Tuning a minibinder against adenosylcobinamide kinase

The starting design is a 74-residue minibinder that lays two helices against adenosylcobinamide kinase from Eubacteriales. Every structure and effect described here comes from a computer prediction, not from measurement.

Target sequence: MILITGGSFQGKTEFAVMRFPERERIVHFEEQVRDWIREGLDPICQTERLVKEHPDSVVVIDEIGSGIVPMNQEERIWREAVGRAGCKIAESAVEVYRVMSGIGIRIK

Starting design: HLSEEERENIYNESKEAMSVVKEEVEENGSGVFSKKELKLILKNVKKNQKLLGMEKDKDFKDFIKYIEKLLALQ

In silico complex, binder last:
């Protein structure tokens, strides 16, 4: 499993295609986490299942950072869940990249 | 459609990327980045330059020329 992280508009998906063109890509994983929460599923349990079922995939996650702008409770729950799910993927990943303006920085 | 936070993050990441690329090339030579990597960096920087409305910004313009020069050496 490969994990690719970074902020919005940093070229994460393009980096994944360039570096790992033949791997299955799971893009916008932060939105998958949102969907699981809205379905009443445990996003950590679902992430563990994904790691088991897709062990050779490239997972792309937006870093949903903290801003000064107030957030509602749903967004706080979602951000926390994305962070925890991201940690689970990173624990299983053989490589982790942070993409910054098209530059892939290997951090694991 | 960018929020103030998104604009600030894109700007800050772009400036850091400029520093990182220059430092890597100084330490490890122009071949430290492949042609594919340089093309991706160039594409992303141009896209974000346009998103930020910084087509006339000196640092963006200079960095784009720098990457184009590195590509020409490949």
């Amino acid at each position: 499993m490969i994990l690719i992280t970074g902020g919005s508009f940093q070229g994460k998906t393009e980096f994944a295609v360039m570096r790992f063109p033949e791997r299955e890509r799971i893009v916008h994983f932060e939105e998958q986490v949102r969907d699981w929460i809205r379905e009443g599923l445990d996003p950590i349990c679902q992430t563990e299942r994904l790691v088991k079922e897709h062990p050779d995939s490239v997972v792309v996650i937006d870093e949903i950072g903290s801003g000064i702008v107030p957030m509602n409770q749903e967004e706080r729950i979602w951000r926390e869940a994305v962070g925890r799910a991201g940690c689970k993927i990173a624990e299983s990943a053989v490589e982790v990249y942070r993409v910054m303006s098209g530059i892939g920085i290997r951090i694991k | 459609h960018l929020s103030e936070e998104e604009r600030e993050n894109i700007y800050n990441e772009s400036k850091e990327a400029m520093s990182v690329v220059k430092e890597e090339v100084e330490e490890n030579g122009s071949g430290v980045f492949s042609k594919k990597e340089l093309k991706l960096i160039l594409k992303n920087v141009k896209k974000n330059q346009k998103l930020l409305g910084m087509e006339k910004d000196k640092d963006f313009k200079d960095f784009i020329k720098y990457i184009e020069k590195l590509l020409a050496l490949q």

On the binder's first helix, Glu13, Glu16, Ala17 and Val20 gather around target Met100. Glu13 also forms a salt bridge with target Arg98, and Val21 rests on target Ile103. On the second helix, Lys36, Glu37 and Leu40 cover target Met18, Glu37 pairs with target Arg19, and Ile41 meets target Ile103. Binder Leu2, Ile10 and Leu51 surround Phe9 in a target loop, while binder Asn44 and Asn48 hydrogen-bond to its backbone.

Each mutant edits the best binder so far, called the incumbent.

1. According to the structural model, p.Ser14Ala decreases binding. Both serine and alanine at this first-helix site only graze target Ser101, although binder Val20 loses its contact with target Met100 in the mutant. The hydroxyl may suit this polar spot, but the local contacts do not explain the drop. Ser14 stays.

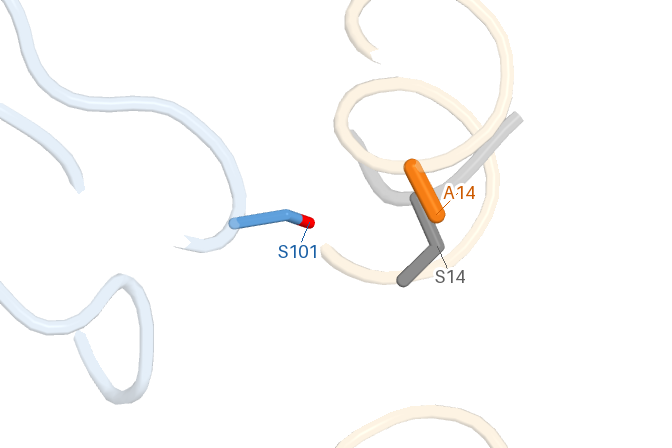
The p.Ser14Ala edit beside target Ser101, with the old side chain in gray, the new one in orange and the target in blue. Dashes in these pictures mark polar contacts in a single prediction; only those that persist from model to model count as bonds in the text.

2. Our calculations indicate that p.Leu2His with p.Ala17Tyr strongly disfavors complex formation. In the incumbent, Leu2 lies against target Phe9 and Ala17 against target Met100, whereas the mutant cannot be placed reliably. A more polar residue at 2 or crowding at 17 could be responsible, and neither edit is kept.

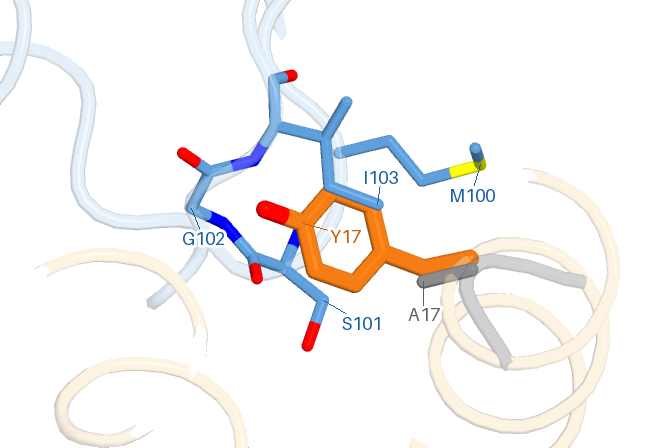
The p.Ala17Tyr edit, laid onto the earlier design's pose, with target Met100, Ser101, Gly102 and Ile103.

3. By the model's reckoning, the mutant carrying p.Glu37Gln and p.Leu51Val is a much weaker binder than the incumbent. It has no dependable binding geometry. One edit removes the charge that pairs with target Arg19 and the other shortens a side chain touching target Phe9, so either could matter. Both are dropped.

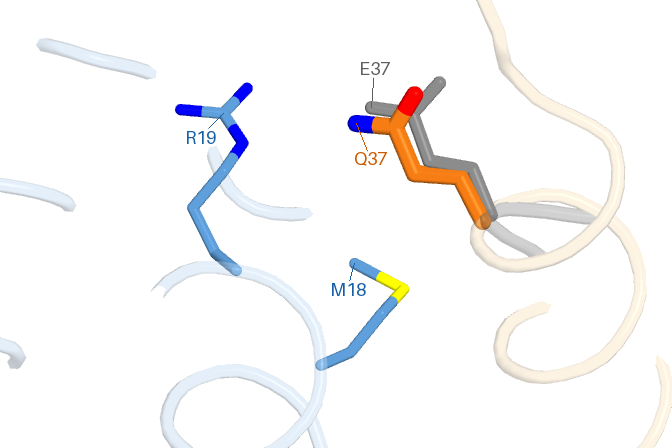
The p.Glu37Gln edit with target Met18 and Arg19.

4. With p.Asn9His and p.Glu37Ile, affinity will probably fall sharply. Binder Asn9 only brushes target Gly7 and Gln10, while Glu37 engages target Met18 and Arg19. That makes the lost glutamate the likelier cause, but the edits come together and the mutant's placement is too uncertain to inspect. The incumbent stands.

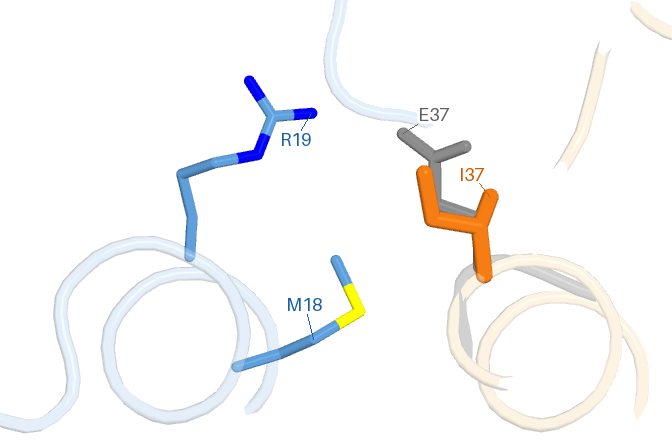
The p.Glu37Ile edit, superposed on the earlier design's pose, near target Met18 and Arg19.

5. The structural model has p.Ile41Lys greatly decreasing binding. Isoleucine lies against target Ile103, and with lysine no convincing complex emerges. A long, charged side chain is presumably hard to accommodate beside this hydrophobic strand residue, and the edit is discarded.

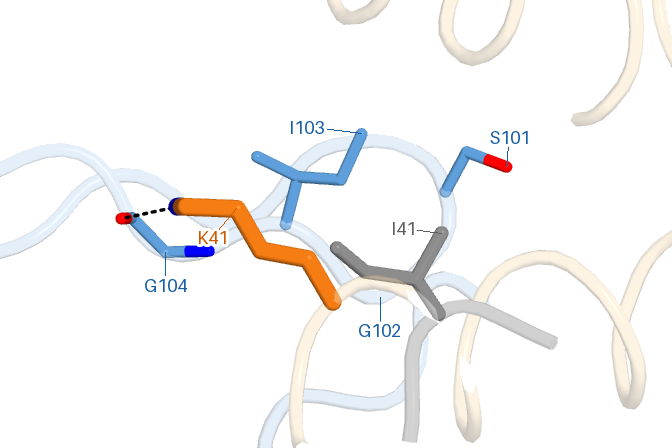
The p.Ile41Lys edit with target Ser101, Gly102, Ile103 and Gly104.

6. Calculations on p.Glu37Gln alone indicate that it strongly disfavors the complex. Again the binder finds no reliable position, so this edit suffices for a loss like that in mutant 3. Glutamine keeps roughly the shape of glutamate, which suggests that giving up the salt bridge to target Arg19 with nothing in return is costly. Glu37 stays.

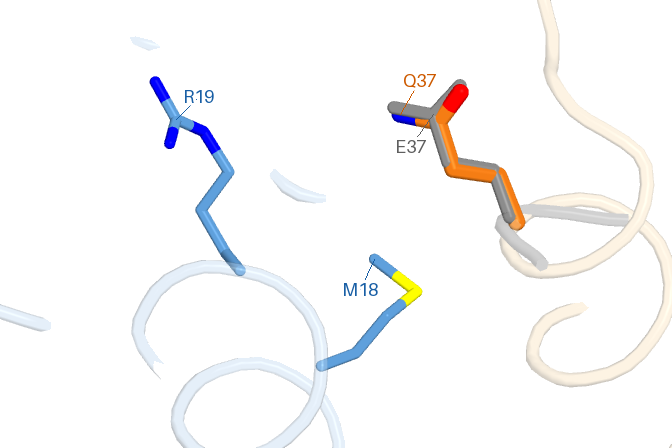
The lone p.Glu37Gln edit beside target Met18 and Arg19.

7. As the model reckons it, combining p.Glu16Arg and p.Ala17Gly gives a stronger binder than the incumbent. Arg16 keeps the contact with target Met100, despite bringing a positive charge near target Arg98. Gly17 only skims target Met100, Ser101 and Ile103, where alanine presses on the methionine. Elsewhere, the backbone of binder Ser14 gains a hydrogen bond to target Ser101 and binder Phe33 reaches target Ile103, while binder Glu13 and Val20 leave target Met100. Removing a methyl group may let the helix settle differently, but neither edit can be credited alone. Both are carried forward.

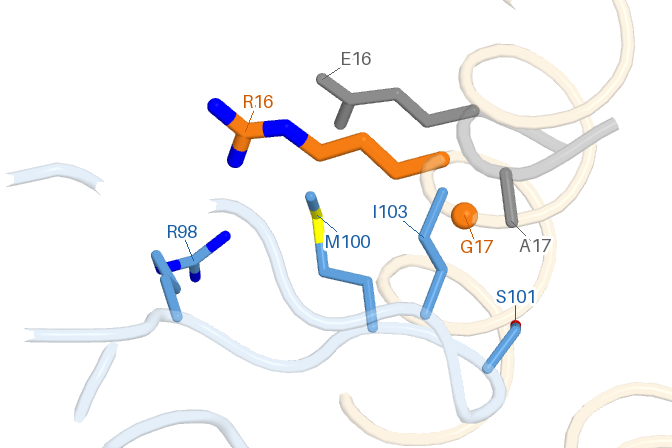
The p.Glu16Arg and p.Ala17Gly edits with target Arg98, Met100, Ser101 and Ile103.

8. Given p.Glu5Val and p.Glu37Tyr, affinity will probably stay about the same. Binder position 5 loses a faint contact with target Ile68. Glu37, which in this incumbent's model only leans on target Met18, becomes a tyrosine that spans target Phe15, Met18 and Ile103 and hydrogen-bonds to the backbone of target Gly104. These additions may make up for the missing charge. With no net gain, neither edit is adopted.

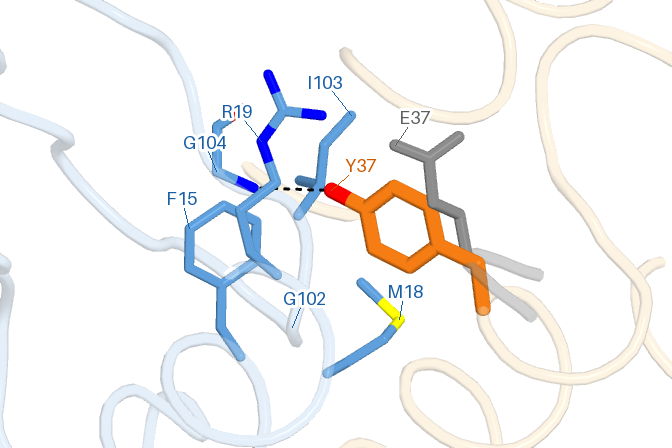
The p.Glu37Tyr edit among target Phe15, Met18, Arg19, Gly102, Ile103 and Gly104.

9. According to the structural model, p.Val20Ile increases binding. The incumbent's valine touches target Ile105, whereas isoleucine reaches target Met100. One extra carbon plausibly improves the fit against the flexible, nonpolar methionine. This mutant becomes the incumbent.

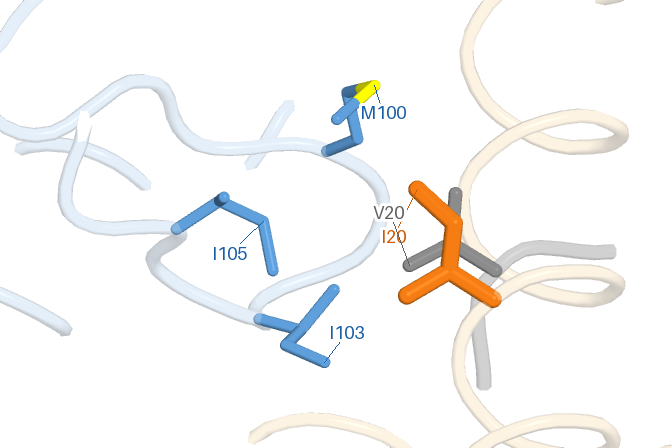
The p.Val20Ile edit with target Met100, Ile103 and Ile105.

10. Our calculations indicate that p.Ile41Ser favors complex formation. By now Ile41 makes only glancing contact with target Ser101, Gly102 and Ile103. Serine hydrogen-bonds to the backbone of target Ser101 and sits against target Ile103. Binder Ile20 also picks up target Ile105, binder Asn44 meets target Gly102, and binder Ser14 trades its backbone bond to target Ser101 for a hydrogen bond to target Gln10. A small hydroxyl side chain seems to suit the edge of this loop in a way that lysine does not. Ser41 is kept.

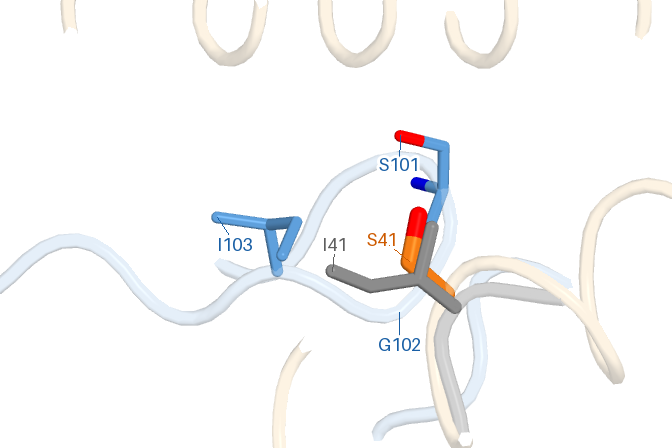
The p.Ile41Ser edit next to target Ser101, Gly102 and Ile103.

11. By the model's reckoning, the p.Val21Leu mutant is about as good a binder as the incumbent. Either side chain rests on target Ile103, so the larger one apparently adds nothing useful. Val21 remains.

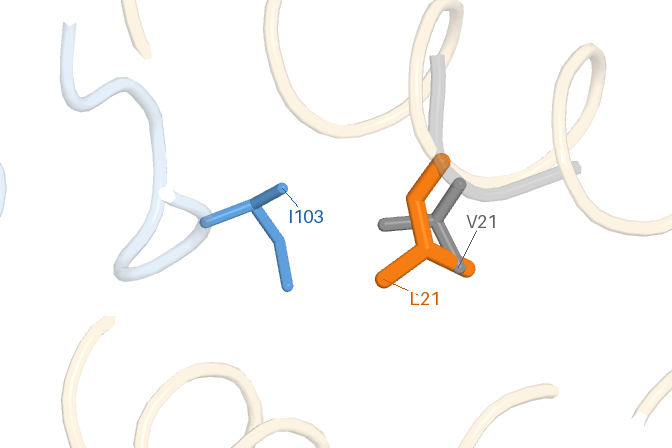
The p.Val21Leu edit with target Ile103.

12. With p.Arg16Ala and p.Ile20Val, affinity is expected to stay roughly put. Alanine gives up most of the contact with target Met100 but removes the like charge near target Arg98, and valine still touches target Met100 and Ile105. Gains and losses may cancel, though the pair cannot be separated here. The incumbent is unchanged.

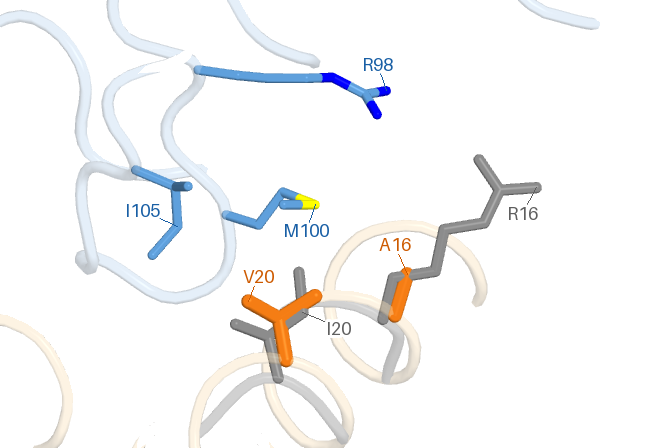
The p.Arg16Ala and p.Ile20Val edits with target Arg98, Met100 and Ile105.

13. In the structural model, p.Leu40Phe decreases binding. Phenylalanine keeps leucine's contacts with target Glu14, Met18 and Gly102 and adds target Gly11, but binder Glu37 comes away from target Met18. The ring may be bulky enough to disturb its neighbor on the second helix, and it is not kept.

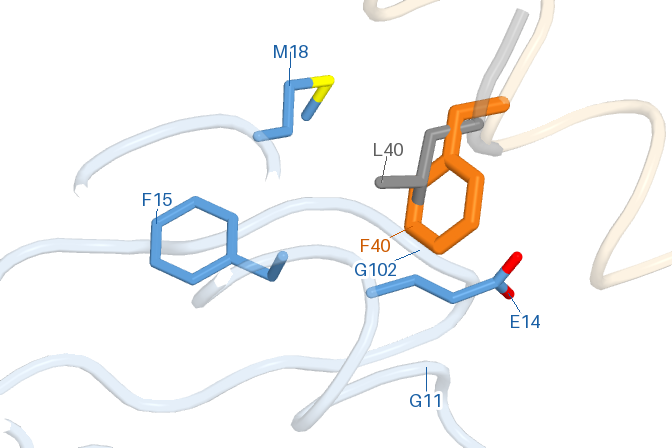
The p.Leu40Phe edit among target Gly11, Glu14, Phe15, Met18 and Gly102.

14. The calculations show p.Val45Tyr strongly disfavoring the complex. Valine, on the second helix, hardly reaches target Ser101, while tyrosine presses against it. Binder Ser14 loses its hydrogen bond to target Gln10, and binder Asn44 loses target Gly102. A large residue here probably shifts the way the binder sits on the loop. Val45 stays.

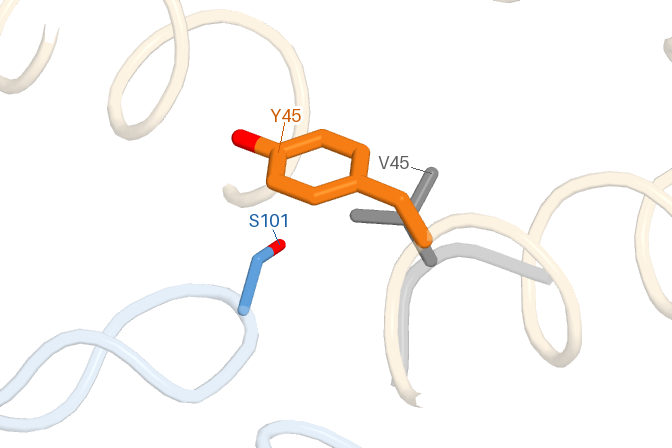
The p.Val45Tyr edit beside target Ser101.

15. The model rates the p.Val45Lys mutant a far weaker binder than the incumbent. Lysine turns valine's light touch on target Ser101 into a hydrogen bond, yet the bond from binder Ser14 to target Gln10 disappears again. Two chemically different, longer side chains fare alike, which points to limited room. This edit is also dropped.

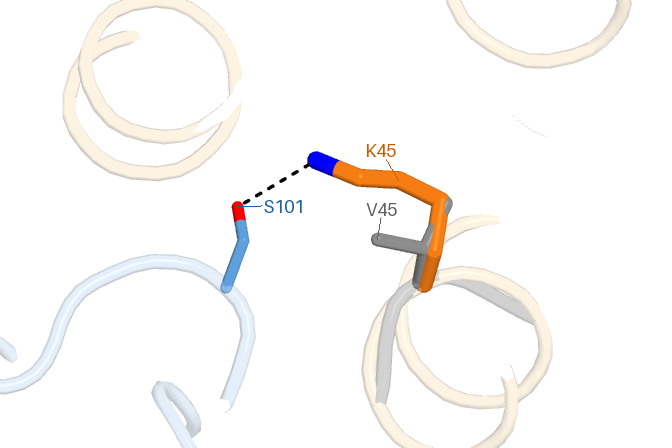
The p.Val45Lys edit beside target Ser101.

16. In the event of p.Val21Trp plus p.Glu37Leu, affinity will probably drop steeply. Tryptophan keeps target Ile103, adds target Met100 and Ile105, and hydrogen-bonds to the methionine's backbone. Leucine touches target Phe15 and Met18 but forfeits the salt bridge to target Arg19, which is present in this incumbent. Binder Ile20 and Lys36 also lose target Ile105 and Met18, respectively. The lost charge, the added bulk or both may be responsible, and neither edit is retained.

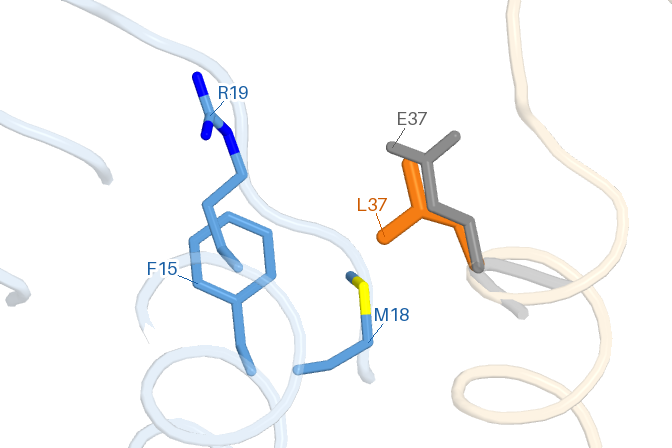
The p.Glu37Leu edit with target Phe15, Met18 and Arg19.

17. According to the structural model, p.Leu40Thr decreases binding. Threonine keeps target Gly102 but no longer reaches target Glu14 or Met18. Taken with the phenylalanine result, this suggests that the site prefers a medium-sized hydrophobic side chain. Leu40 stays.

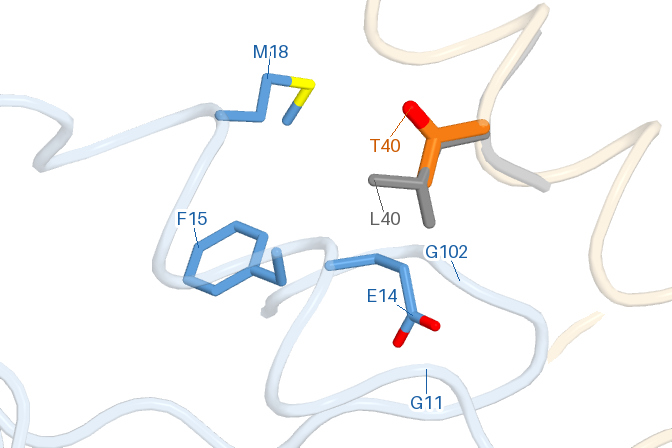
The p.Leu40Thr edit among target Gly11, Glu14, Phe15, Met18 and Gly102.

The best design overall is mutant 10, which carries p.Glu16Arg, p.Ala17Gly, p.Val20Ile and p.Ile41Ser. It is predicted to bind far better than the starting design, and its interface is modelled with confidence.

Final design: HLSEEERENIYNESKRGMSIVKEEVEENGSGVFSKKELKLSLKNVKKNQKLLGMEKDKDFKDFIKYIEKLLALQ

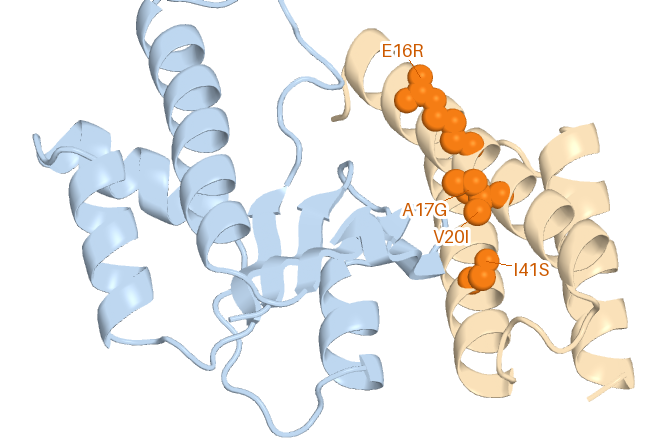
The whole final complex, with the target in pale blue, the binder in pale orange and the side chains that differ from the start as orange spheres.

For this target, the predictions favor a binder that covers target Met100, Ile103 and Ile105 with nonpolar side chains: isoleucine at binder position 20, valine or leucine at 21, and Phe33. Nearby, they favor Gly17 together with Arg16, although the arginine's own value is unproven. Facing the target's loops, small residues do best, with hydrogen-bonding serines at binder positions 14 and 41 and a compact valine at 45.

Against the target helix, the predictions favor leucine at binder position 40 and glutamate at 37, which can pair with target Arg19. Tyrosine is the only replacement tolerated at 37, and it is seen only alongside another edit. Binder Leu2, Ile10, Leu51, Asn44 and Asn48 hold target Phe9 in both the starting and final models, and binder Glu13 pairs with target Arg98, though none of these is tested alone.

The changes to avoid, on these predictions, are long side chains at binder position 45, lysine at 41, a much larger or smaller residue at 40, and removing the charge at 37 without enough new contact to compensate.